Mutating a nanobody against Polaribacter filamentus lysozyme

The target was lysozyme from Polaribacter filamentus, possibly a single domain of it: MSKLKYLIIHCTATPEGREVTKEDIEQWHLVERGWSRVGYRDIIHLNGGLENLIDYNQDDTIDPWEISNGAHGFNGNSAHVVYVGGTEKNDIKKSKDTRTFEQHRSLQLYVLFMILRHPNIKVIGHNEVSKKDCPGFNVGEWLRSICVDEINIGLKK

The starting nanobody, numbered sequentially like the target: QVQLQESGGGLVQAGGSLRLSCAASERTSNILLMGWFRQAPGREREFLAQIVWNTNATYYAESVKDRTTISRDNAKNTVYLEMNNLNADDTGIYFCAAARNLSRNSFRTGIYWGQGTQVTVSS

Computed backbone of the complex, before any changes:
Amino acid sequence: MSKLKYLIIHCTATPEGREVTKEDIEQWHLVERGWSRVGYRDIIHLNGGLENLIDYNQDDTIDPWEISNGAHGFNGNSAHVVYVGGTEKNDIKKSKDTRTFEQHRSLQLYVLFMILRHPNIKVIGHNEVSKKDCPGFNVGEWLRSICVDEINIGLKK
Amino acid sequence: QVQLQESGGGLVQAGGSLRLSCAASERTSNILLMGWFRQAPGREREFLAQIVWNTNATYYAESVKDRTTISRDNAKNTVYLEMNNLNADDTGIYFCAAARNLSRNSFRTGIYWGQGTQVTVSS
């Protein structure tokens, strides 16, 4: 078992306003990519609804069956949450912070949930540990704007 | 500021139950979630249970999930913890915590802790 060290924030990299279902994620990750598990623990829908995608325990440990495939090198020590969206409505190749008000609120709740349980957890964006533009915004700047403690912020900028 | 007041601690017989409550101050309209934690002497604080305020969704530590219930009374801004079949390992100081926005349309946040209430399980 590994202790949880990171919460990594992702987007689905889909056009602003397009719905994405749990079944879509399963199709992409399990069928098209051939992964053994979906890459995210939970998804935040356009209306702010939180939906669980894979089983995980609520303790501060990551059992082998909980490991998701959300980011190379971080899957054994990280939880992954995804919001639906992340690209411009008419240009899927152009990254954008498309979070609705409800998604912003739900993601804030998710972050606070994790920090309360894991006081030293680092919250980071997928773009801080890969070359991708996901999640379409600077997570560290966002966390500072909502007054999250610097101890819980993985990047400064 | 939010102030949290735990109550219901004390001496309990092994095999018995505890019932704790935590009342938040009258200015708690922006509560996002509340939870219960405990700390035994010489150990790190341990998560027990958490409730998301607007959905009533509950979450429990795996080690206590089968014998623990968290609930709330929205009108009183109060969260409750019930734990059954106590043993000596359940001895410790039990804390409640709340996370909230500082105002309705602000994403600024605060995490607040109660002073704790002692629970002692005797054999």

All structures and binding outcomes here were predicted by computation, and none was measured.

Design 1. The binder received Val52Ile in CDR2 and Gly110Arg in CDR3. Val52 had grazed target Leu109, while Gly110 had no lasting contact. The modelled interface improved, and this became the template. Ile52 rested against target Leu109, and binder Leu33 reached target Leu116. Arg110 found no consistent partner, so isoleucine's extra carbon may explain the gain, though neither mutation was tested alone.

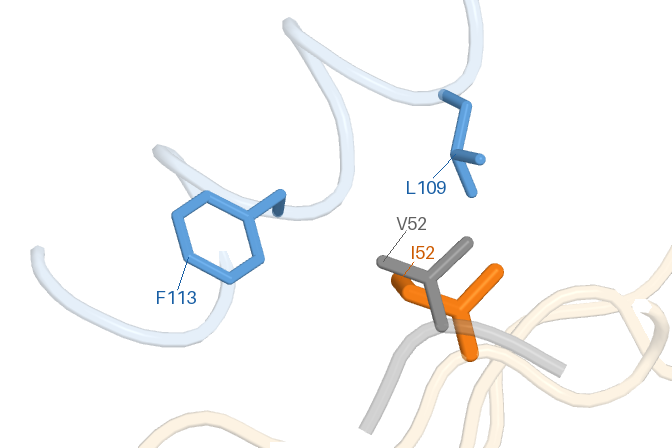
Val52Ile near target Leu109 and Phe113, with the old side chain gray, the new one orange and target residues blue. Only one of the repeated predictions is pictured each time, with dashes for its possible hydrogen bonds; the text counts only contacts that most of the models share.

Design 2. Gln50Tyr in CDR2 came with Phe107Val in CDR3. Gln50 had lain against target Phe113 and Arg117. Phe107 had touched target Phe101, His104, Arg105 and Gln108, with a backbone hydrogen bond to Gln108. The pair was expected to hurt badly. No reliable binding arrangement emerged, perhaps because valine could not cover the ring's broad patch or tyrosine crowded its site.

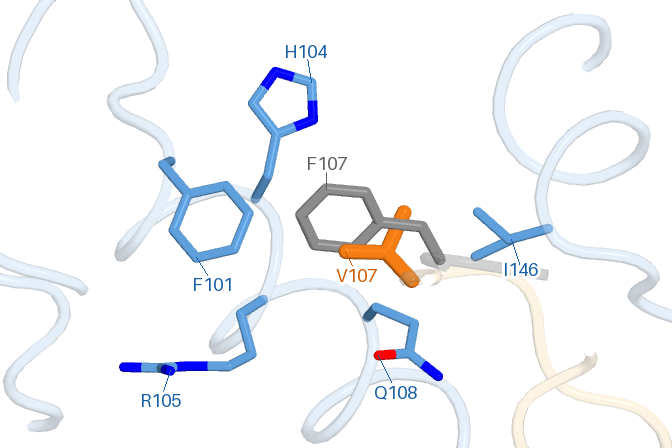
Phe107Val beside target Phe101, His104, Arg105, Gln108 and Ile146.

Design 3. Ala97Tyr and Arg108Gly altered CDR3, where Ala97 had brushed target Leu116 and Arg108 had touched target Cys147. The modelled interface deteriorated sharply, leaving the binder's placement uncertain. Tyrosine may have been too large, while glycine removed a contacting side chain and could have loosened the loop.

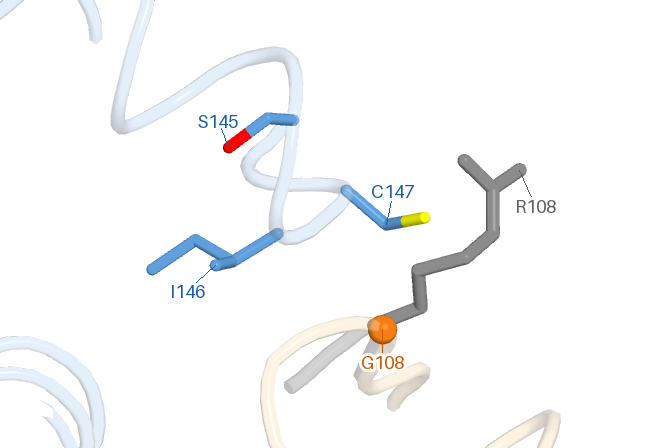
Arg108Gly beside target Ser145, Ile146 and Cys147.

Design 4. Leu33Ala in CDR1 accompanied Thr109Ala in CDR3. Leu33 had contacted target Leu109, Leu112, Phe113 and Leu116. Thr109 had touched target Gln108 and Leu112 and hydrogen-bonded to the Ile146 backbone, including through its own backbone. The modelled interface improved greatly, making this the template. Ala33 kept only target Phe113, while Ala109 kept target Leu112 and the backbone-to-backbone bond. Binder Leu32 gained target Phe113, and framework Phe37 gained target Arg117 and Pro119, although binder Gln50 and Tyr59 stopped packing against Phe113. Together, the smaller side chains may have let the surfaces settle closer.

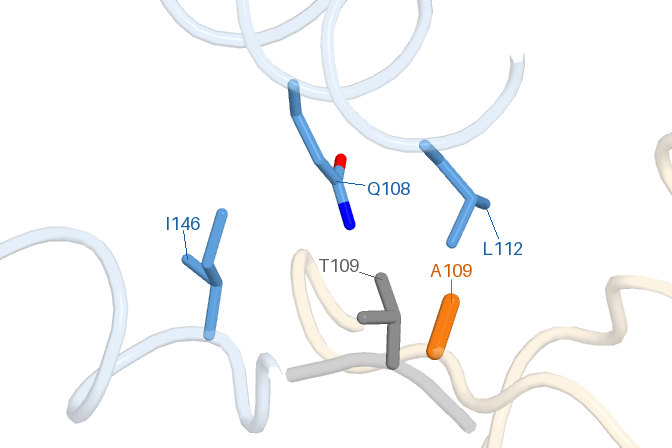
Thr109Ala beside target Gln108, Leu112 and Ile146.

Design 5. CDR3 took Ala99Ile and Ile111Leu. Ala99 had touched target Leu112, and Ile111 had spanned target Leu112, Ile115 and Leu116. These mutations were expected to hurt considerably. Ile99 added target Phe113 and Leu116, but Leu111 retained only Leu116. Binder Leu32 and Phe37 lost contacts, and binder Gln50 lost a hydrogen bond to the target Phe113 backbone. Extra bulk at 99 may have propped the surfaces apart.

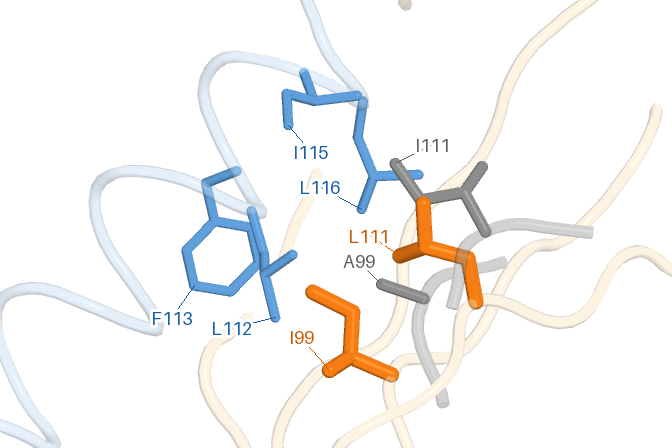
Ile111Leu and Ala99Ile beside target Leu112, Phe113, Ile115 and Leu116.

Design 6. Phe107Val was paired with Ile111Phe. Binder Phe107 had covered target Phe101, His104 and Arg105, and binder Ile111 the hydrophobic patch around target Ile115. The modelled interface deteriorated severely, with no dependable placement. Valine again removed the ring at 107, and a rigid ring at 111 may have fitted poorly.

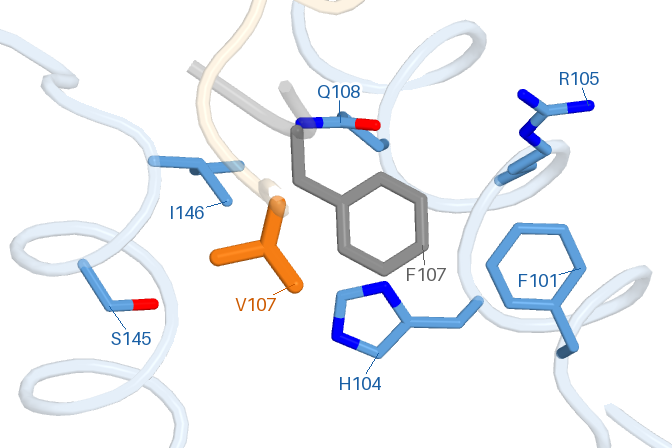
Phe107Val among target Phe101, His104, Arg105, Gln108, Ser145 and Ile146.

Design 7. Ala57Ser changed a CDR2 residue without stable target contact, and Arg108Glu changed one lying against target Ile146 and Cys147. The prediction was that they would hurt greatly. No convincing complex formed in the model. As with glycine earlier, losing arginine's long side chain may have mattered, although the contacts did not explain any role for charge.

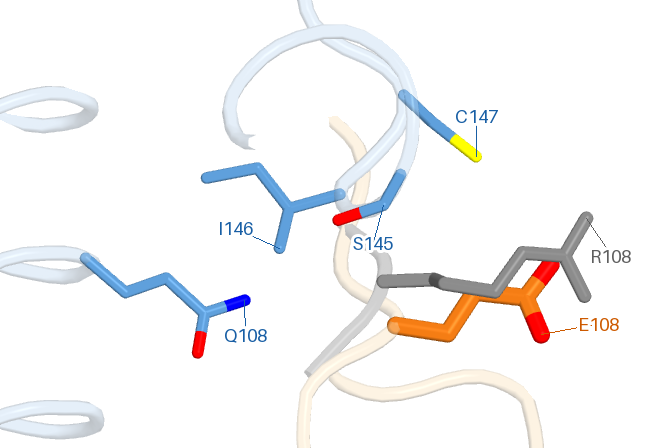
Arg108Glu beside target Gln108, Ser145, Ile146 and Cys147.

Design 8. Phe107Trp and Ile111Phe enlarged the binder residues facing target Phe101, His104 and Arg105, and target Leu112, Ile115 and Leu116, respectively. Together they were expected to hurt substantially, and the binder had no trustworthy position. Tryptophan might have been oversized, but Phe111, shared with design 6, could account for both results.

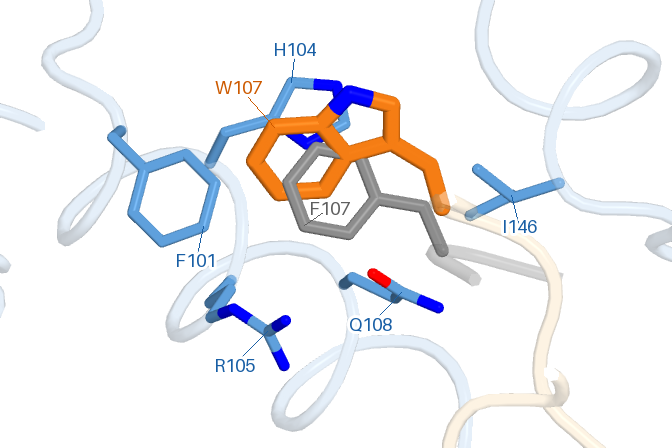
Phe107Trp beside target Phe101, His104, Arg105, Gln108 and Ile146.

Design 9. Asn101Ile and Leu102Val lay in CDR3, where Asn101 had skimmed target Arg105 and Leu102 had met target Cys147. A steep deterioration of the modelled interface followed. Neither new residue held a contact, binder Phe107 lost target His104, and binder Ala109 lost its bond to target Ile146. Adjacent side chains branching close to the backbone may have distorted the loop.

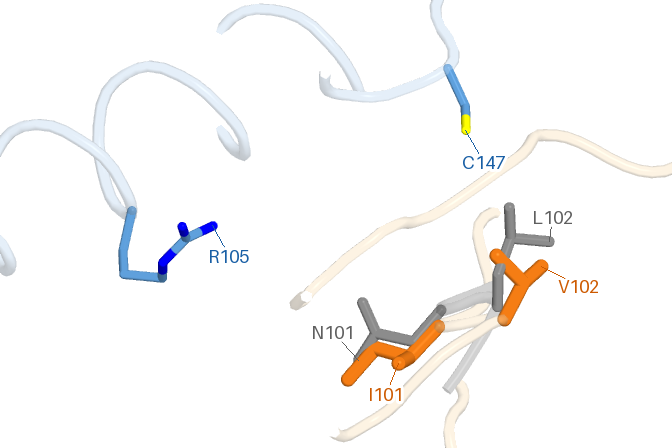
Leu102Val and Asn101Ile near target Arg105 and Cys147.

Design 10. Ile52Val restored the original residue where isoleucine had come to touch target Phe113, and Ala99Arg replaced the methyl group facing target Leu112. This combination was expected to hurt badly. The binder could not be placed with confidence. Val52 had been tolerated at the start, so a long, charged arginine against a hydrophobic surface seemed the likelier cause.

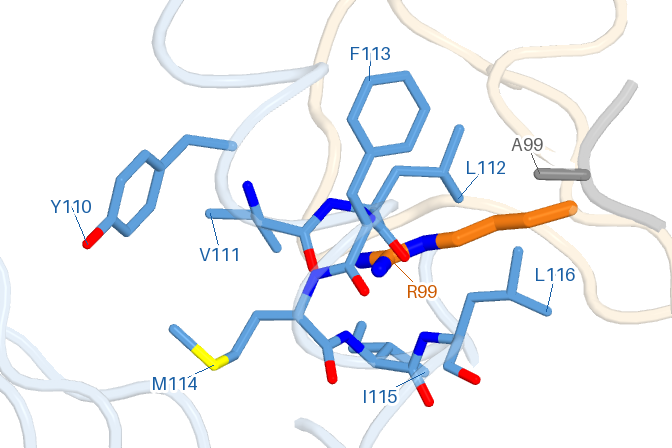
Ala99Arg, overlaid on the template's pose, beside target residues Tyr110 through Leu116.

Design 11. Ala97Met and Ala109Val enlarged CDR3 alanines. Ala97 had lightly touched target Leu116, while Ala109 had met target Leu112 and bonded to Ile146. The modelled interface deteriorated markedly. Met97 pressed against target Leu116 and Val109 added target Gln108, but the backbone bond vanished, as did binder Phe37's contacts with target Arg117 and Pro119. Valine resembles the earlier threonine in shape, suggesting that this position suited something smaller.

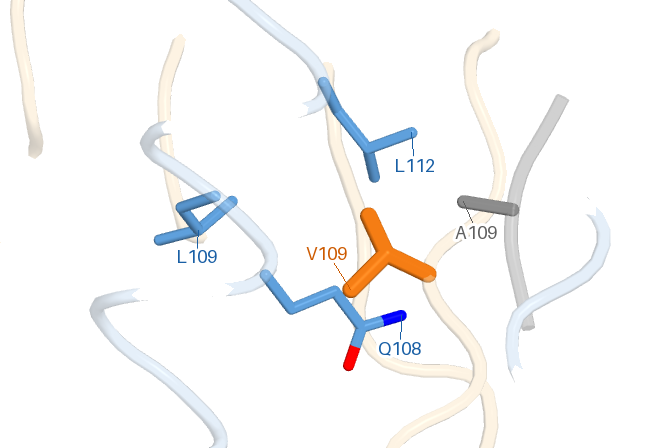
Ala109Val beside target Gln108, Leu109 and Leu112.

Design 12. Leu32Ile in CDR1 joined Ala99Ile. Leu32 had touched target Leu109 and Phe113, and Ala99 target Leu112. Both together were expected to hurt a great deal. Ile32 kept only Phe113, while Ile99 again added Phe113 and Leu116. Framework Arg45 reached target Pro119, but binder Gln50 lost its hydrogen bonds and Phe37 lost target Arg117. The resemblance to design 5 pointed toward crowding at 99.

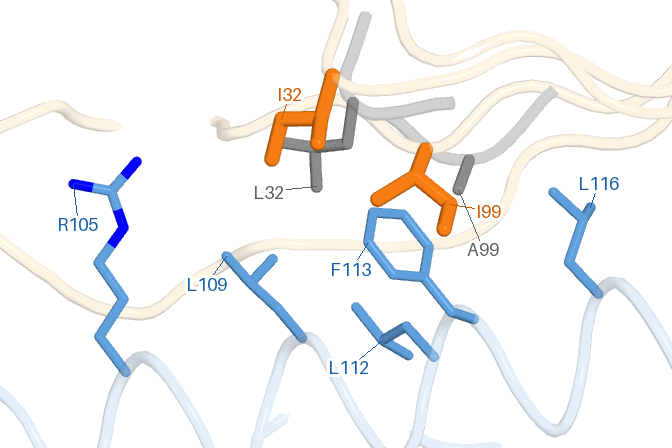
Leu32Ile and Ala99Ile beside target Arg105, Leu109, Leu112, Phe113 and Leu116.

Design 13. The mutations were Gln50Trp and Arg110Leu. Binder Gln50 had touched target Leu116 and Arg117, hydrogen-bonding to Arg117 and the Phe113 backbone. Binder Arg110 had by then reached target Cys147. The modelled interface deteriorated drastically, with no credible arrangement. Like tyrosine before it, tryptophan probably could not match glutamine's slim shape and polar amide, though Leu110 may have contributed.

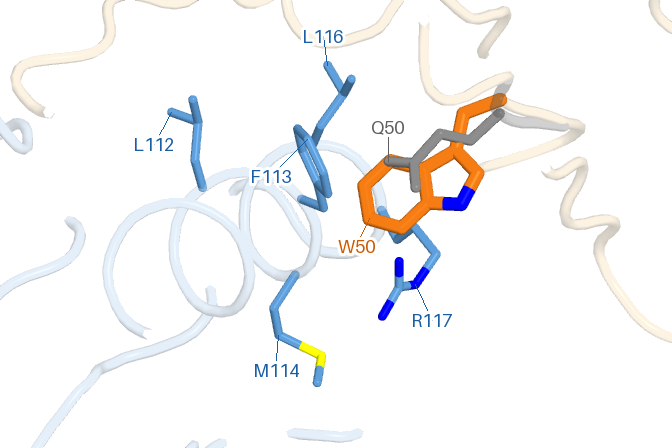
Gln50Trp, overlaid on the template's pose, beside target Leu112, Phe113, Met114, Leu116 and Arg117.

Design 14. Gly35Tyr in CDR1 came with Ile111Tyr. Gly35 had only grazed target Leu116, whereas Ile111 had covered target Leu112, Ile115 and Leu116. The tyrosines were expected to hurt heavily. Both touched Leu116, and Tyr111 kept Leu112 but lost Ile115. The binder shifted, gaining contacts elsewhere but pulling its Leu32 and Ala33 off target Phe113 and its Phe37 off target Pro119. The rings probably demanded too much room.

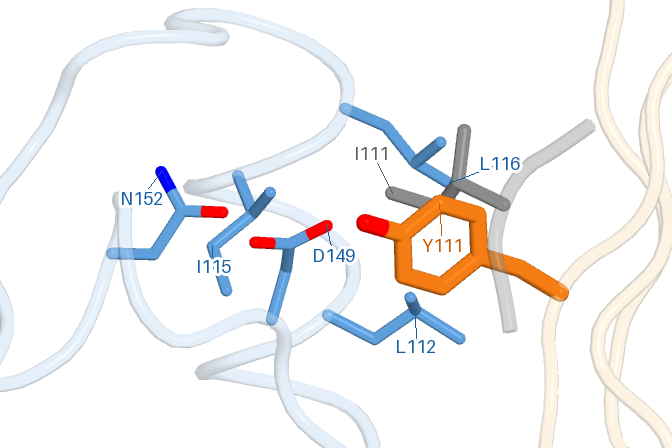
Ile111Tyr beside target Leu112, Ile115, Leu116, Asp149 and Asn152.

Design 15. Leu32Ile was combined with Ser106Asp in CDR3. Leu32 had rested on target Leu109 and Phe113, and Ser106 had brushed target Arg105. The modelled interface deteriorated greatly, and no reliable placement remained. Aspartate might have attracted that arginine, and Ile32 had allowed a placement in design 12, so the contacts left this result unexplained.

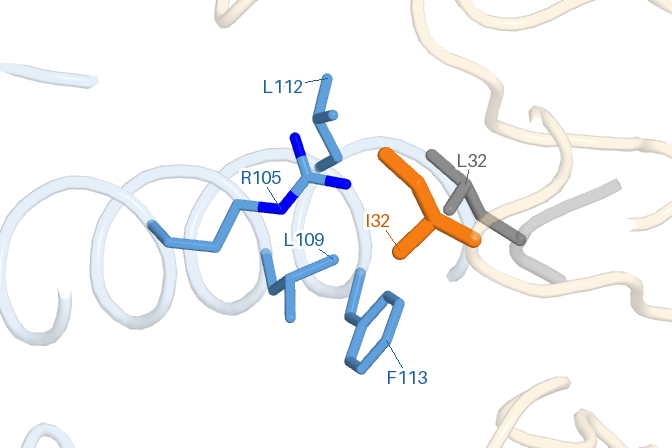
Leu32Ile beside target Arg105, Leu109, Leu112 and Phe113.

The best was design 4, carrying Leu33Ala, Val52Ile, Thr109Ala and Gly110Arg. It was predicted to be far better than the start, with moderate confidence in its interface.

Its sequence was: QVQLQESGGGLVQAGGSLRLSCAASERTSNILAMGWFRQAPGREREFLAQIIWNTNATYYAESVKDRTTISRDNAKNTVYLEMNNLNADDTGIYFCAAARNLSRNSFRARIYWGQGTQVTVSS

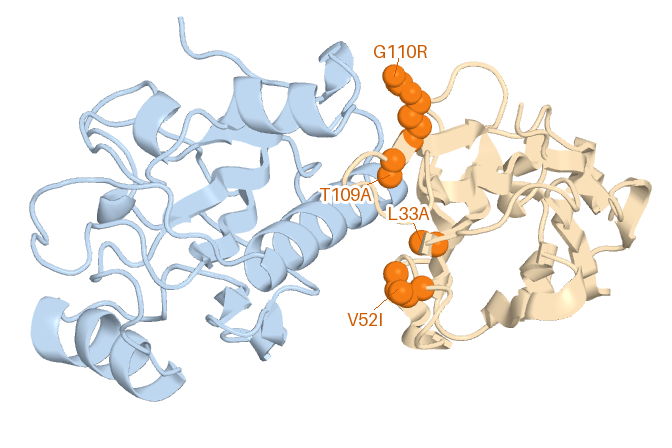
The final complex, with the target pale blue, the binder pale orange and mutated side chains as orange spheres.

The predictions favored a close fit to the target's hydrophobic helical face, from Leu109 to Leu116. On the binder, that meant aliphatic Leu32, Ile52 and Ile111, with small residues at 33, 35, 97, 99 and 109. Binder Phe107 supplied a ring against target Phe101, His104 and Arg105, while Gln50 supplied hydrogen bonds to target Phe113 and Arg117. Binder Leu102, Arg108 and Arg110 gathered around target Cys147, beside Ala109's backbone bond to target Ile146. From the framework, Phe37, Phe47 and Trp113 covered target Arg117 and Pro119 between them, and Glu44 formed a salt bridge with target Lys3.

Because mutations came in pairs, individual preferences remained inferences. The predictions disfavored enlarging the small residues, putting rings at 50 or 111, and replacing Phe107 or Arg108. Above all, they favored preserving backbone hydrogen bonds and overall fit over adding local contacts through bulk.